# Mutating a nanobody against UPF0235 protein ENO80_14580

Target, the bacterial UPF0235 protein ENO80_14580: MSQWYLKVRLTPRAGRNEVESWDGETLRVRVTAPPAEGQANKACRELLSKALDIPKSAIVLVQGAHSRDKVFRIEQGEPDIVGRFRRQ

Starting binder, a 124-residue nanobody (VHH): QVQLQESGGGLVQAGDSLRLSCAASGRTDSIFYMGWFRQAPGKEREFVAGIVLIDGRTHYADFVKGRFTISRDNVKNTVYLQMNSLKPEDTAVYYCAAGRFVPGTRPYDNPDYWGQGTQVTVSS

Modelled complex:
């Protein structure tokens, strides 16, 4: 099995697109896109794709389409959150 | 806490089918996935099948693909394991397991809750 699940707290209309921090449970993500349905979610998925180095198609929003608190299914890669998001 | 109760085990002959059930009670809103593991005497417990409740995704160990099917009753917090074309090597105690959401980890790696187990015996 290669899939794992990631909890995200998304801030729309931010000053920049950024994977901000991981507190051991929730990945905080900022996007410049407005909170209008779909735009911020699409921007979030694109940032996660880049940060995890996996295709967008392997990142599926499964909960929280209309909420800042989201769950994504990640369909490839290792769930090494600290190693993946602490690299600068 | 979550309590898990298995049922449906028994003695059958090779080629037969069985359907196992697992009912969850207690703090069932905390359950992220449910699944089945098995343990034969002298062997380590091994994953059989699982289902993630948020999206309904199912997973199977390689040795059971095509013969076993996991499903759930959305209303009753119950999962089923339909076991077809049983073989003597399927003889084991079958355990229901459940886990909470631990973000950034894979389901089934470290279940939080376990049932008491139900014996399945497949004779030649």
């Amino acid at each position: 099995m290669s899939q794992w699940y990631l909890k995200v707290r998304l801030t729309p209309r931010a000053g920049r697109n950024e994977v901000e921090s991981w507190d051991g449970e929730t990945l905080r993500v900022r996007v410049t896109a407005p909170p209008a349905e779909g735009q911020a979610n699409k921007a979030c998925r694109e940032l996660l794709s880049k940060a995890l180095d996996i295709p967008k198609s392997a990142i599926v929003l499964v909960q929280g389409a209309h909420s800042r608190d989201k769950v994504f299914r990640i369909e490839q890669g290792e769930p090494d959150i600290v190693g993946r998001f602490r690299r600068q | 806490q979550v309590q898990l109760q298995e049922s449906g085990g028994g003695l059958v002959q090779a080629g037969d089918s069985l359907r196992l059930s697992c009912a969850a009670s207690g703090r069932t809103d905390s359950i992220f996935y449910m699944g089945w593991f098995r343990q034969a005497p002298g062997k380590e417990r091994e994953f059989v099948a699982g289902i993630v409740l948020i999206d309904g995704r199912t997973h199977y160990a390689d040795f059971v693909k095509g013969r076993f099917t996991i499903s759930r009753d959305n209303v009753k917090n119950t999962v089923y394991l339909q076991m077809n074309s049983l073989k003597p090597e399927d003889t084991a105690v079958y355990y229901c397991a459940a886990g909470r959401f631990v973000p950034g980890t894979r389901p089934y790696d470290n279940p939080d809750y376990w049932g008491q187990g139900t014996q399945v015996t497949v004779s030649s």

The site centers on the target's strand residues W4 to K7, V62, Q63, V71 and R73. Around them lie the N-terminus, W22, loop residues such as E25, E75 and E78, and a helix carrying P79 and V82. The nanobody approaches mainly through CDR2 and CDR3, and its numbering runs sequentially along the chain.

All structures and binding effects here are computed, and none is measured. Each round makes one mutation in the template, the best binder so far.

## Round 1: Y108F

Binder Y108, in CDR3, rests against target M1. Replacing it with phenylalanine is predicted to stabilize the complex, and Y108F enters the template. The ring still meets M1. Dropping the hydroxyl may suit a nonpolar methionine neighbor, but the contacts themselves do not explain the gain.

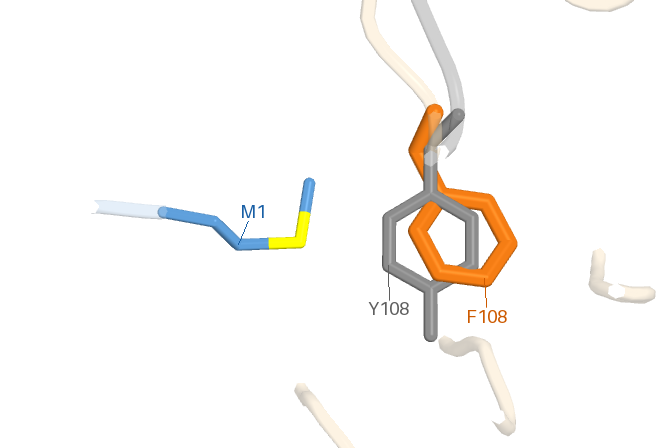
Y108F beside target M1, with the old side chain in gray, the new one in orange and target residues in blue. In every panel, a dashed line is a polar contact in that particular model; the discussion ignores those that don't recur across predictions.

## Round 2: F108S

The same position, with its ring against target M1, now becomes serine. The result is a large predicted loss, so F108 stays. Serine only grazes M1, and binder R106 loses its hydrogen bond to the backbone of target G77. The ring may help hold this part of CDR3 in place.

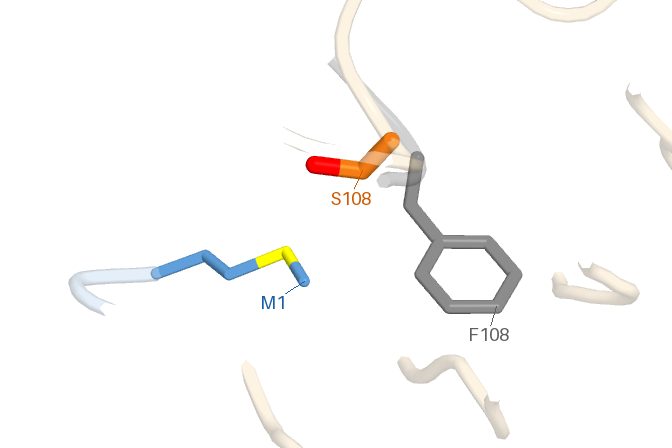
F108S with target M1.

## Round 3: D55V

Binder D55, in CDR2, hydrogen-bonds to target Y5, lies against Y5 and V62, and forms a salt bridge with R73. Valine here is predicted to weaken binding sharply and is dropped. The variant has no reliable docked arrangement, so its contacts cannot be read. Valine can form neither polar interaction, which is the likely cause.

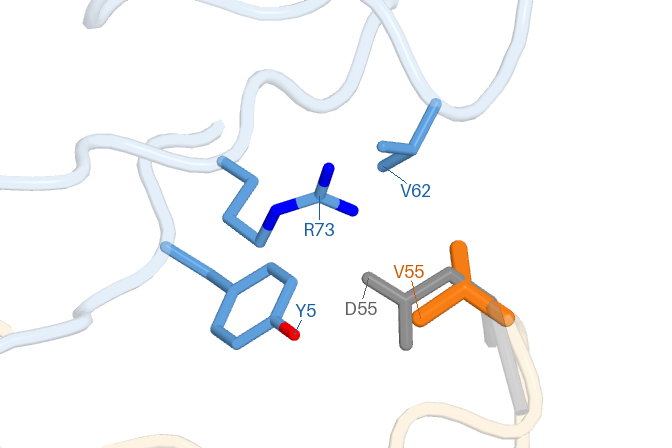
D55V laid onto the template's pose, with target Y5, V62 and R73.

## Round 4: F101R

In CDR3, binder F101 sets its ring against target Y5 and K7. Arginine is predicted to destabilize the complex greatly, and the template keeps F101. The ring's contacts disappear and a positive charge sits near K7, although binder R106 newly reaches target W4. Lost aromatic packing probably matters, with repulsion perhaps adding to the cost.

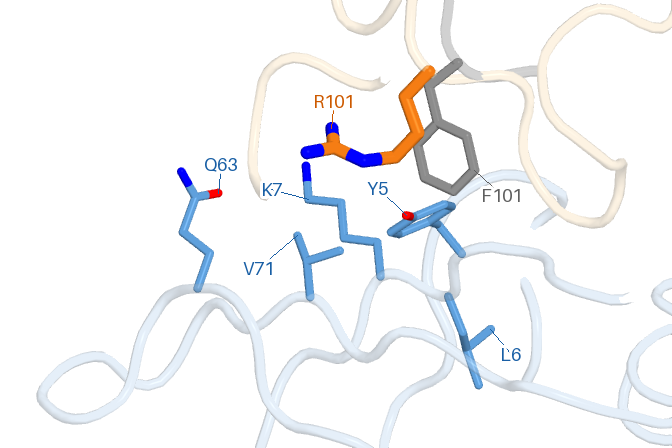
F101R with target Y5, L6, K7, Q63 and V71.

## Round 5: D55Y

Tyrosine replaces binder D55, the partner of target Y5, V62 and R73. A large predicted loss follows, and the mutation is discarded. The modelled binder finds no dependable position. Tyrosine can hydrogen-bond, but it is bulky and uncharged, so it is probably a poor substitute for a carboxylate beside R73.

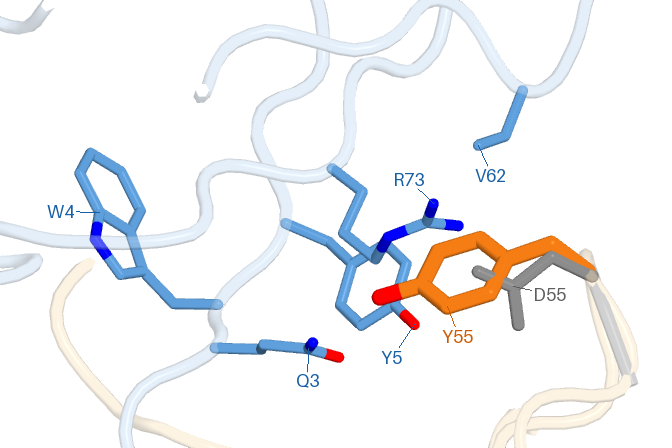
D55Y superimposed on the template's pose, with target residues including Y5, V62 and R73.

## Round 6: G104V

Binder G104, in CDR3, shares a backbone hydrogen bond with target Y5 in the starting model, but in the template it only brushes target P79. Valine is predicted to weaken binding severely, so glycine stays. The placement of the binder becomes uncertain. Glycine permits backbone angles that other residues resist, and the loop may rely on this.

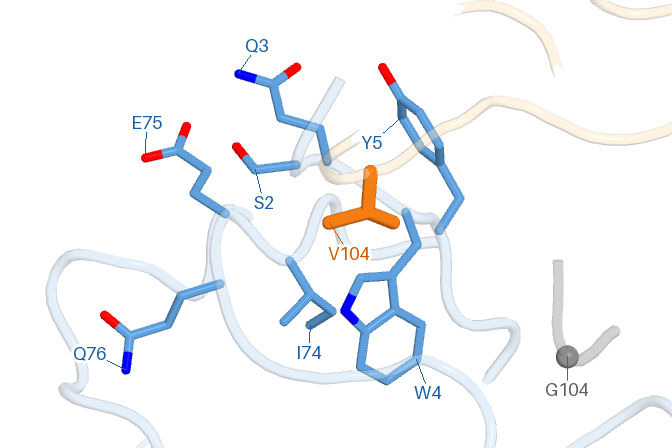
G104V laid onto the template's pose, with target residues including S2, Q3, W4 and Y5.

## Round 7: D55I

Binder D55 trades its carboxylate, which bonds to target Y5 and R73, for isoleucine's hydrocarbon chain. The mutation is predicted to destabilize the complex greatly and is not kept. No trustworthy docking emerges. Any nonpolar contact that isoleucine could offer target V62 apparently cannot make up for the polar bonds.

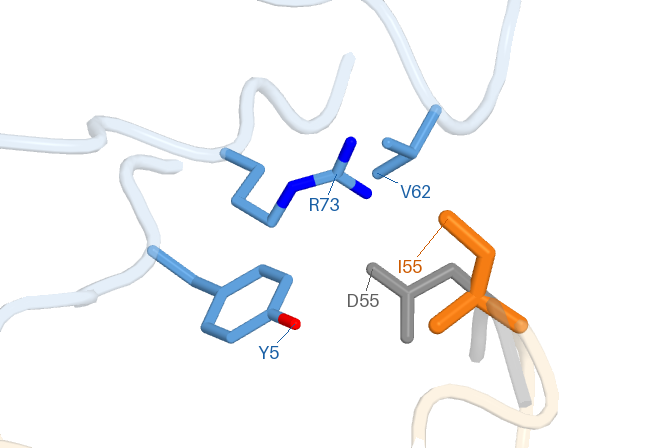
D55I placed on the template's pose, with target Y5, V62 and R73.

## Round 8: G104Y

Binder G104, in light contact with target P79, becomes tyrosine. This gives a predicted loss, plain though milder than with valine, and the template is unchanged. The ring reaches target W22, P79, D80, V82 and G83, and hydrogen-bonds to the G83 backbone. These additions do not explain a loss. They may only partly repay the cost of altering the glycine's backbone geometry.

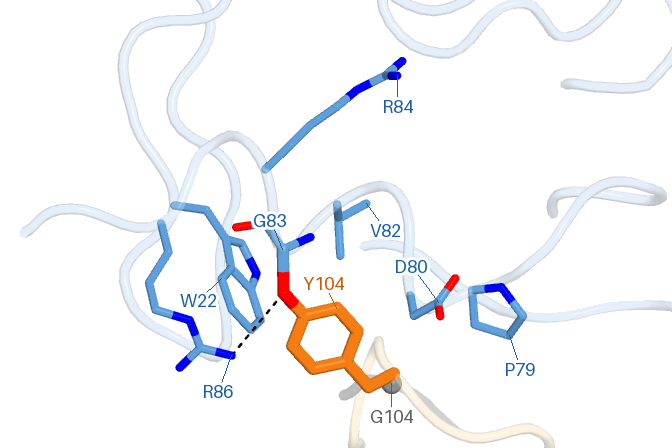
G104Y with target residues including W22, P79, D80, V82 and G83.

## Round 9: G104S

Serine puts a small polar side chain on binder G104, at the edge of target P79. It is predicted to weaken binding substantially and is set aside. The model yields no convincing arrangement of the complex. Since small serine fares worse than large tyrosine, bulk alone is an unlikely explanation, and a preference for glycine's backbone freedom fits better.

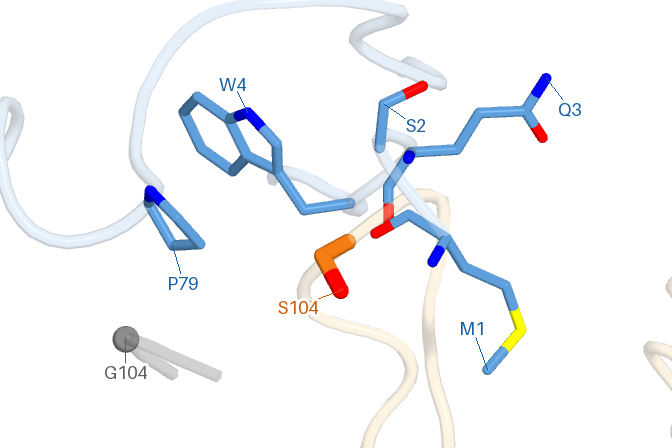
G104S overlaid on the template's pose, with target residues including S2, Q3, W4 and P79.

## Round 10: F32V

Binder F32, in CDR1, leans on target Y5. Changing it to valine brings a large predicted loss, so F32 remains. Valine makes no consistent contact with the target, and binder R106 loses a hydrogen bond to the backbone of target M1. The shorter side chain probably cannot reach Y5, leaving that ring less enclosed.

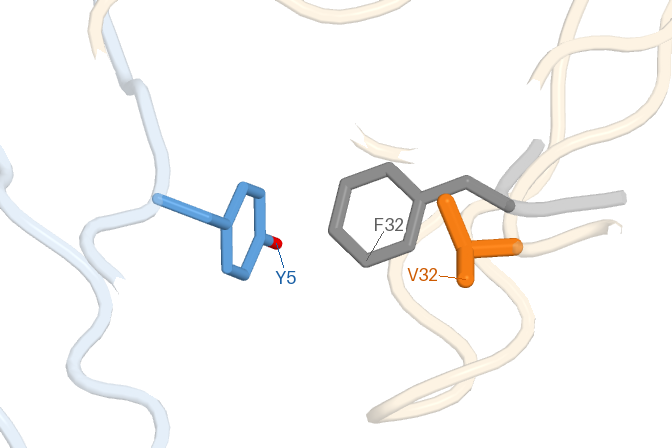
F32V with target Y5.

## Round 11: I54V

Binder I54, in CDR2, nestles against target Y5, V62, Q63 and V71. Valine, one carbon smaller, is predicted to strengthen binding, and I54V joins Y108F in the template. It keeps the same neighbors, while binder F101 gains contact with target E25. The smaller nonpolar group may let the binder settle more comfortably against the strands.

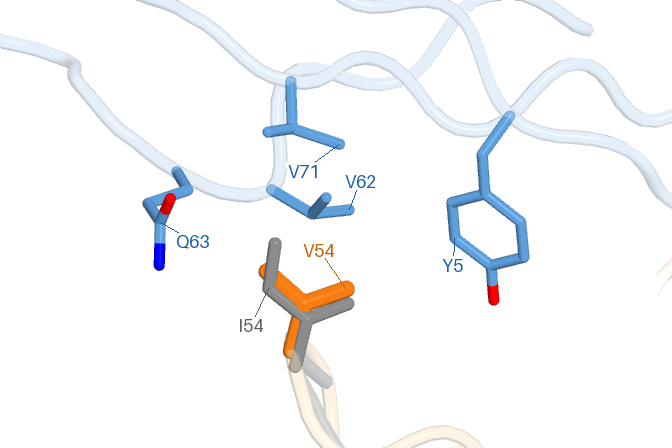
I54V with target Y5, V62, Q63 and V71.

## Round 12: R57V

Binder R57, in CDR2, forms a salt bridge with target E75 but also lies near the positive target R73. With valine, predicted binding is essentially unchanged, and R57 is retained. Valine touches R73 and binder P103 gains target G24, while the contacts of binder V54 with target V71 and binder F101 with target E25 lapse. Removing an attraction and a repulsion together may roughly cancel out.

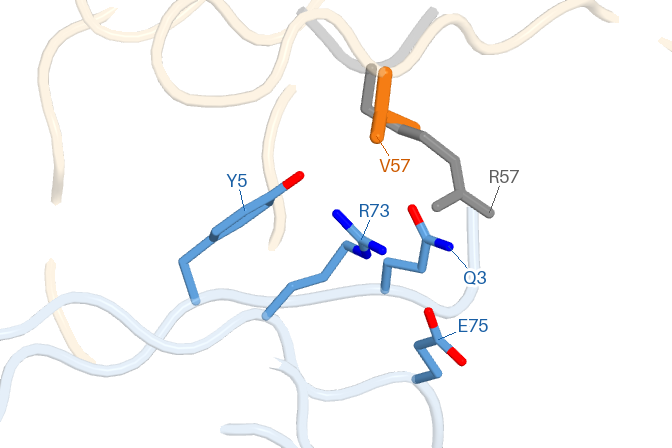
R57V with target Q3, Y5, R73 and E75.

## Round 13: V54T

Threonine replaces binder V54, which sits among target Y5, V62, Q63 and V71. It is predicted to destabilize the complex markedly, and valine stays. Of those neighbors only Q63 remains in contact, though binder P103 picks up target G24. Threonine is nearly the same shape as valine, so the likely problem is a hydroxyl on a largely nonpolar patch.

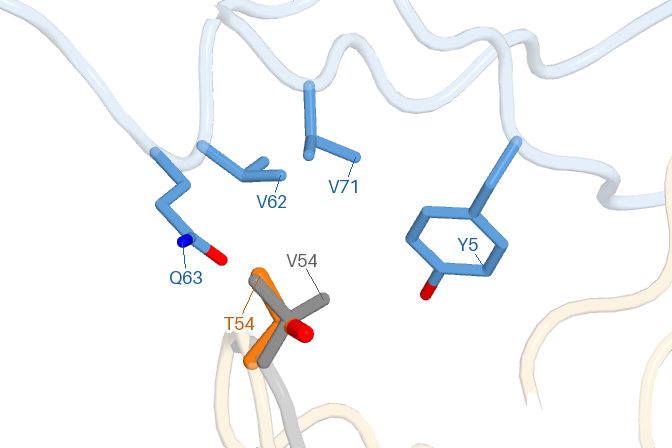
V54T with target Y5, V62, Q63 and V71.

## Round 14: F101E

Binder F101, now touching target Y5, K7 and E25, becomes glutamate. The predicted loss is large, and the ring is kept. Glutamate hardly reaches Y5 or K7, and binder V54 loses target V71. An acid could in principle pair with K7, but both charges have now fared badly here, which suggests that the ring's broad surface is what counts.

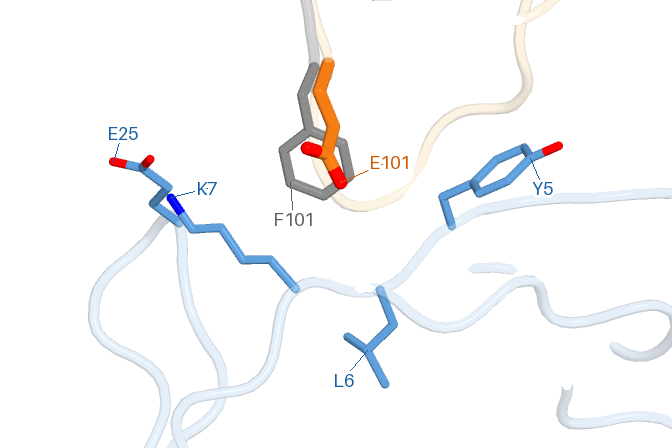
F101E with target Y5, L6, K7 and E25.

## Round 15: D55N

Asparagine swaps the carboxylate of binder D55, bonded to target Y5 and R73, for an amide. This is predicted to weaken binding sharply and is not carried forward. The binder's position is again unresolved. Asparagine preserves size and can still hydrogen-bond, so the result points to the negative charge as the important feature.

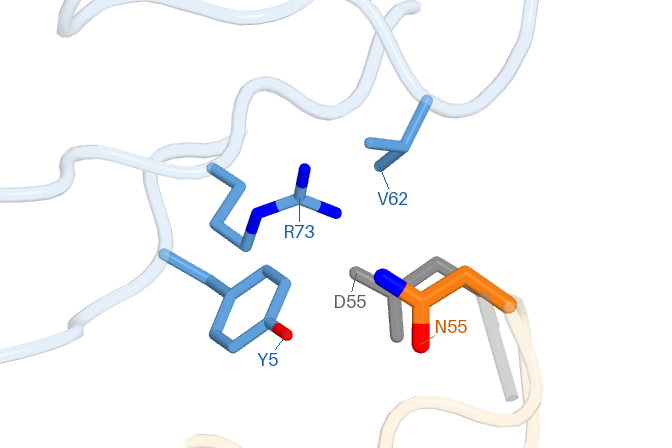
D55N laid onto the template's pose, with target Y5, V62 and R73.

## Round 16: D55E

Glutamate lengthens binder D55, which contacts target Y5, V62 and R73, by one carbon. Predicted stability is about the same, and the template keeps aspartate. E55 preserves the Y5 hydrogen bond and the R73 salt bridge, and also lies along R73. Binder R57 gives up its salt bridge to target E75 while hydrogen-bonding to target Q3 and touching R73, and binder V54 loses target V62. The extra length seems tolerable as long as the carboxylate remains.

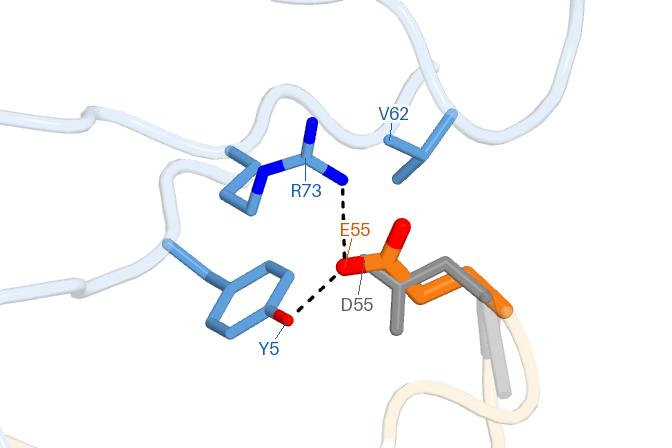
D55E with target Y5, V62 and R73.

## Round 17: P103I

Binder P103, in CDR3, touches target E25. Isoleucine produces a predicted gain, and P103I is added to the template. The new side chain keeps E25 and extends to target W22 and V82. It probably helps by covering nonpolar surface that the compact proline does not reach.

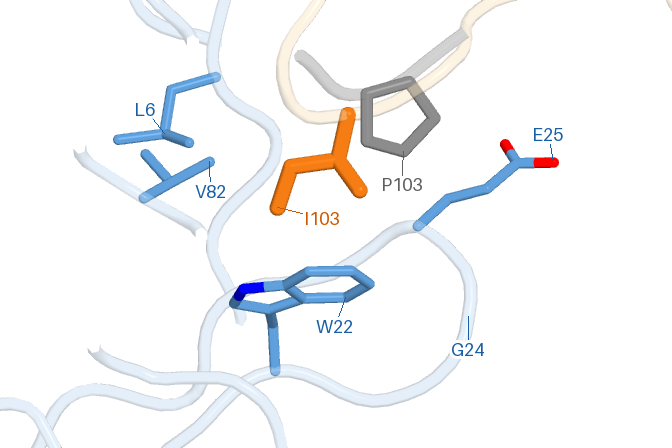
P103I with target L6, W22, G24, E25 and V82.

## Round 18: R106I

Binder R106, in CDR3, hydrogen-bonds to the backbone of target S2 and G77, runs along S2, W4 and P79, and forms a salt bridge with E78. Isoleucine is predicted to destabilize the complex greatly, so arginine stays. Only the P79 contact survives, and binder V54 loses target V71 as binder R57 meets target R73. A short nonpolar group evidently cannot replace arginine's reach, charge and hydrogen bonds.

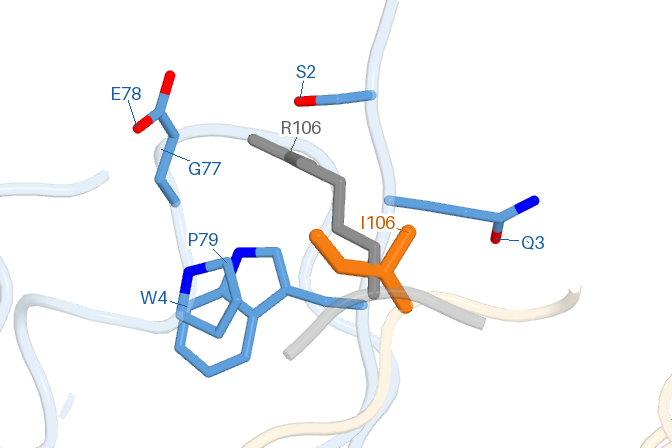
R106I with target S2, Q3, W4, G77, E78 and P79.

## Round 19: D55S

Serine shortens binder D55, the partner of target Y5, V62 and R73. The outcome is a large predicted loss, and aspartate remains. No credible binding mode is found. As with every uncharged replacement tried here, the missing salt bridge to R73 is the likeliest reason.

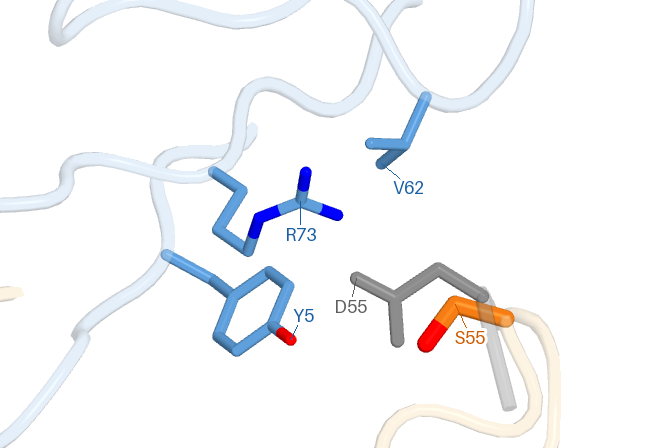
D55S overlaid on the template's pose, with target Y5, V62 and R73.

## The final design

The best design overall carries I54V, P103I and Y108F: QVQLQESGGGLVQAGDSLRLSCAASGRTDSIFYMGWFRQAPGKEREFVAGIVLVDGRTHYADFVKGRFTISRDNVKNTVYLQMNSLKPEDTAVYYCAAGRFVIGTRPFDNPDYWGQGTQVTVSS

It is predicted to bind far more strongly than the starting nanobody, and its interface is modelled with confidence.

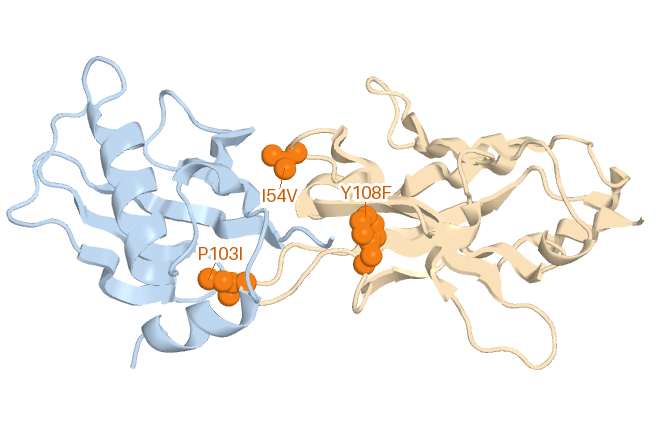
The final complex, with the target in pale blue, the binder in pale orange and the mutated side chains as orange spheres.

## What this target wants from a binder

The predictions favor enclosing target Y5, which binder F32, V52, V54, D55, F101 and P107 all touch. They favor keeping the rings at binder positions 32 and 101, and a carboxylate at 55 to bond with target Y5 and R73. Aspartate and glutamate serve about equally there. Arginine at binder position 106 is favored for linking the target's N-terminal stretch to G77 and E78.

Nonpolar side chains are preferred at binder position 54, where valine fits the target's V62 and V71 patch best of those tried, and at 103, where isoleucine reaches target W22 and V82. Phenylalanine is preferred at binder position 108, although it makes no clear target contact in the final model. Binder position 57 accepts either arginine or valine.

The predictions argue against an uncharged residue at binder position 55, a hydroxyl at 54, a charge at 101, and shrinking the side chains at 32, 106 or 108. They also favor leaving binder G104 alone, since even a replacement with many new target contacts is predicted to weaken binding.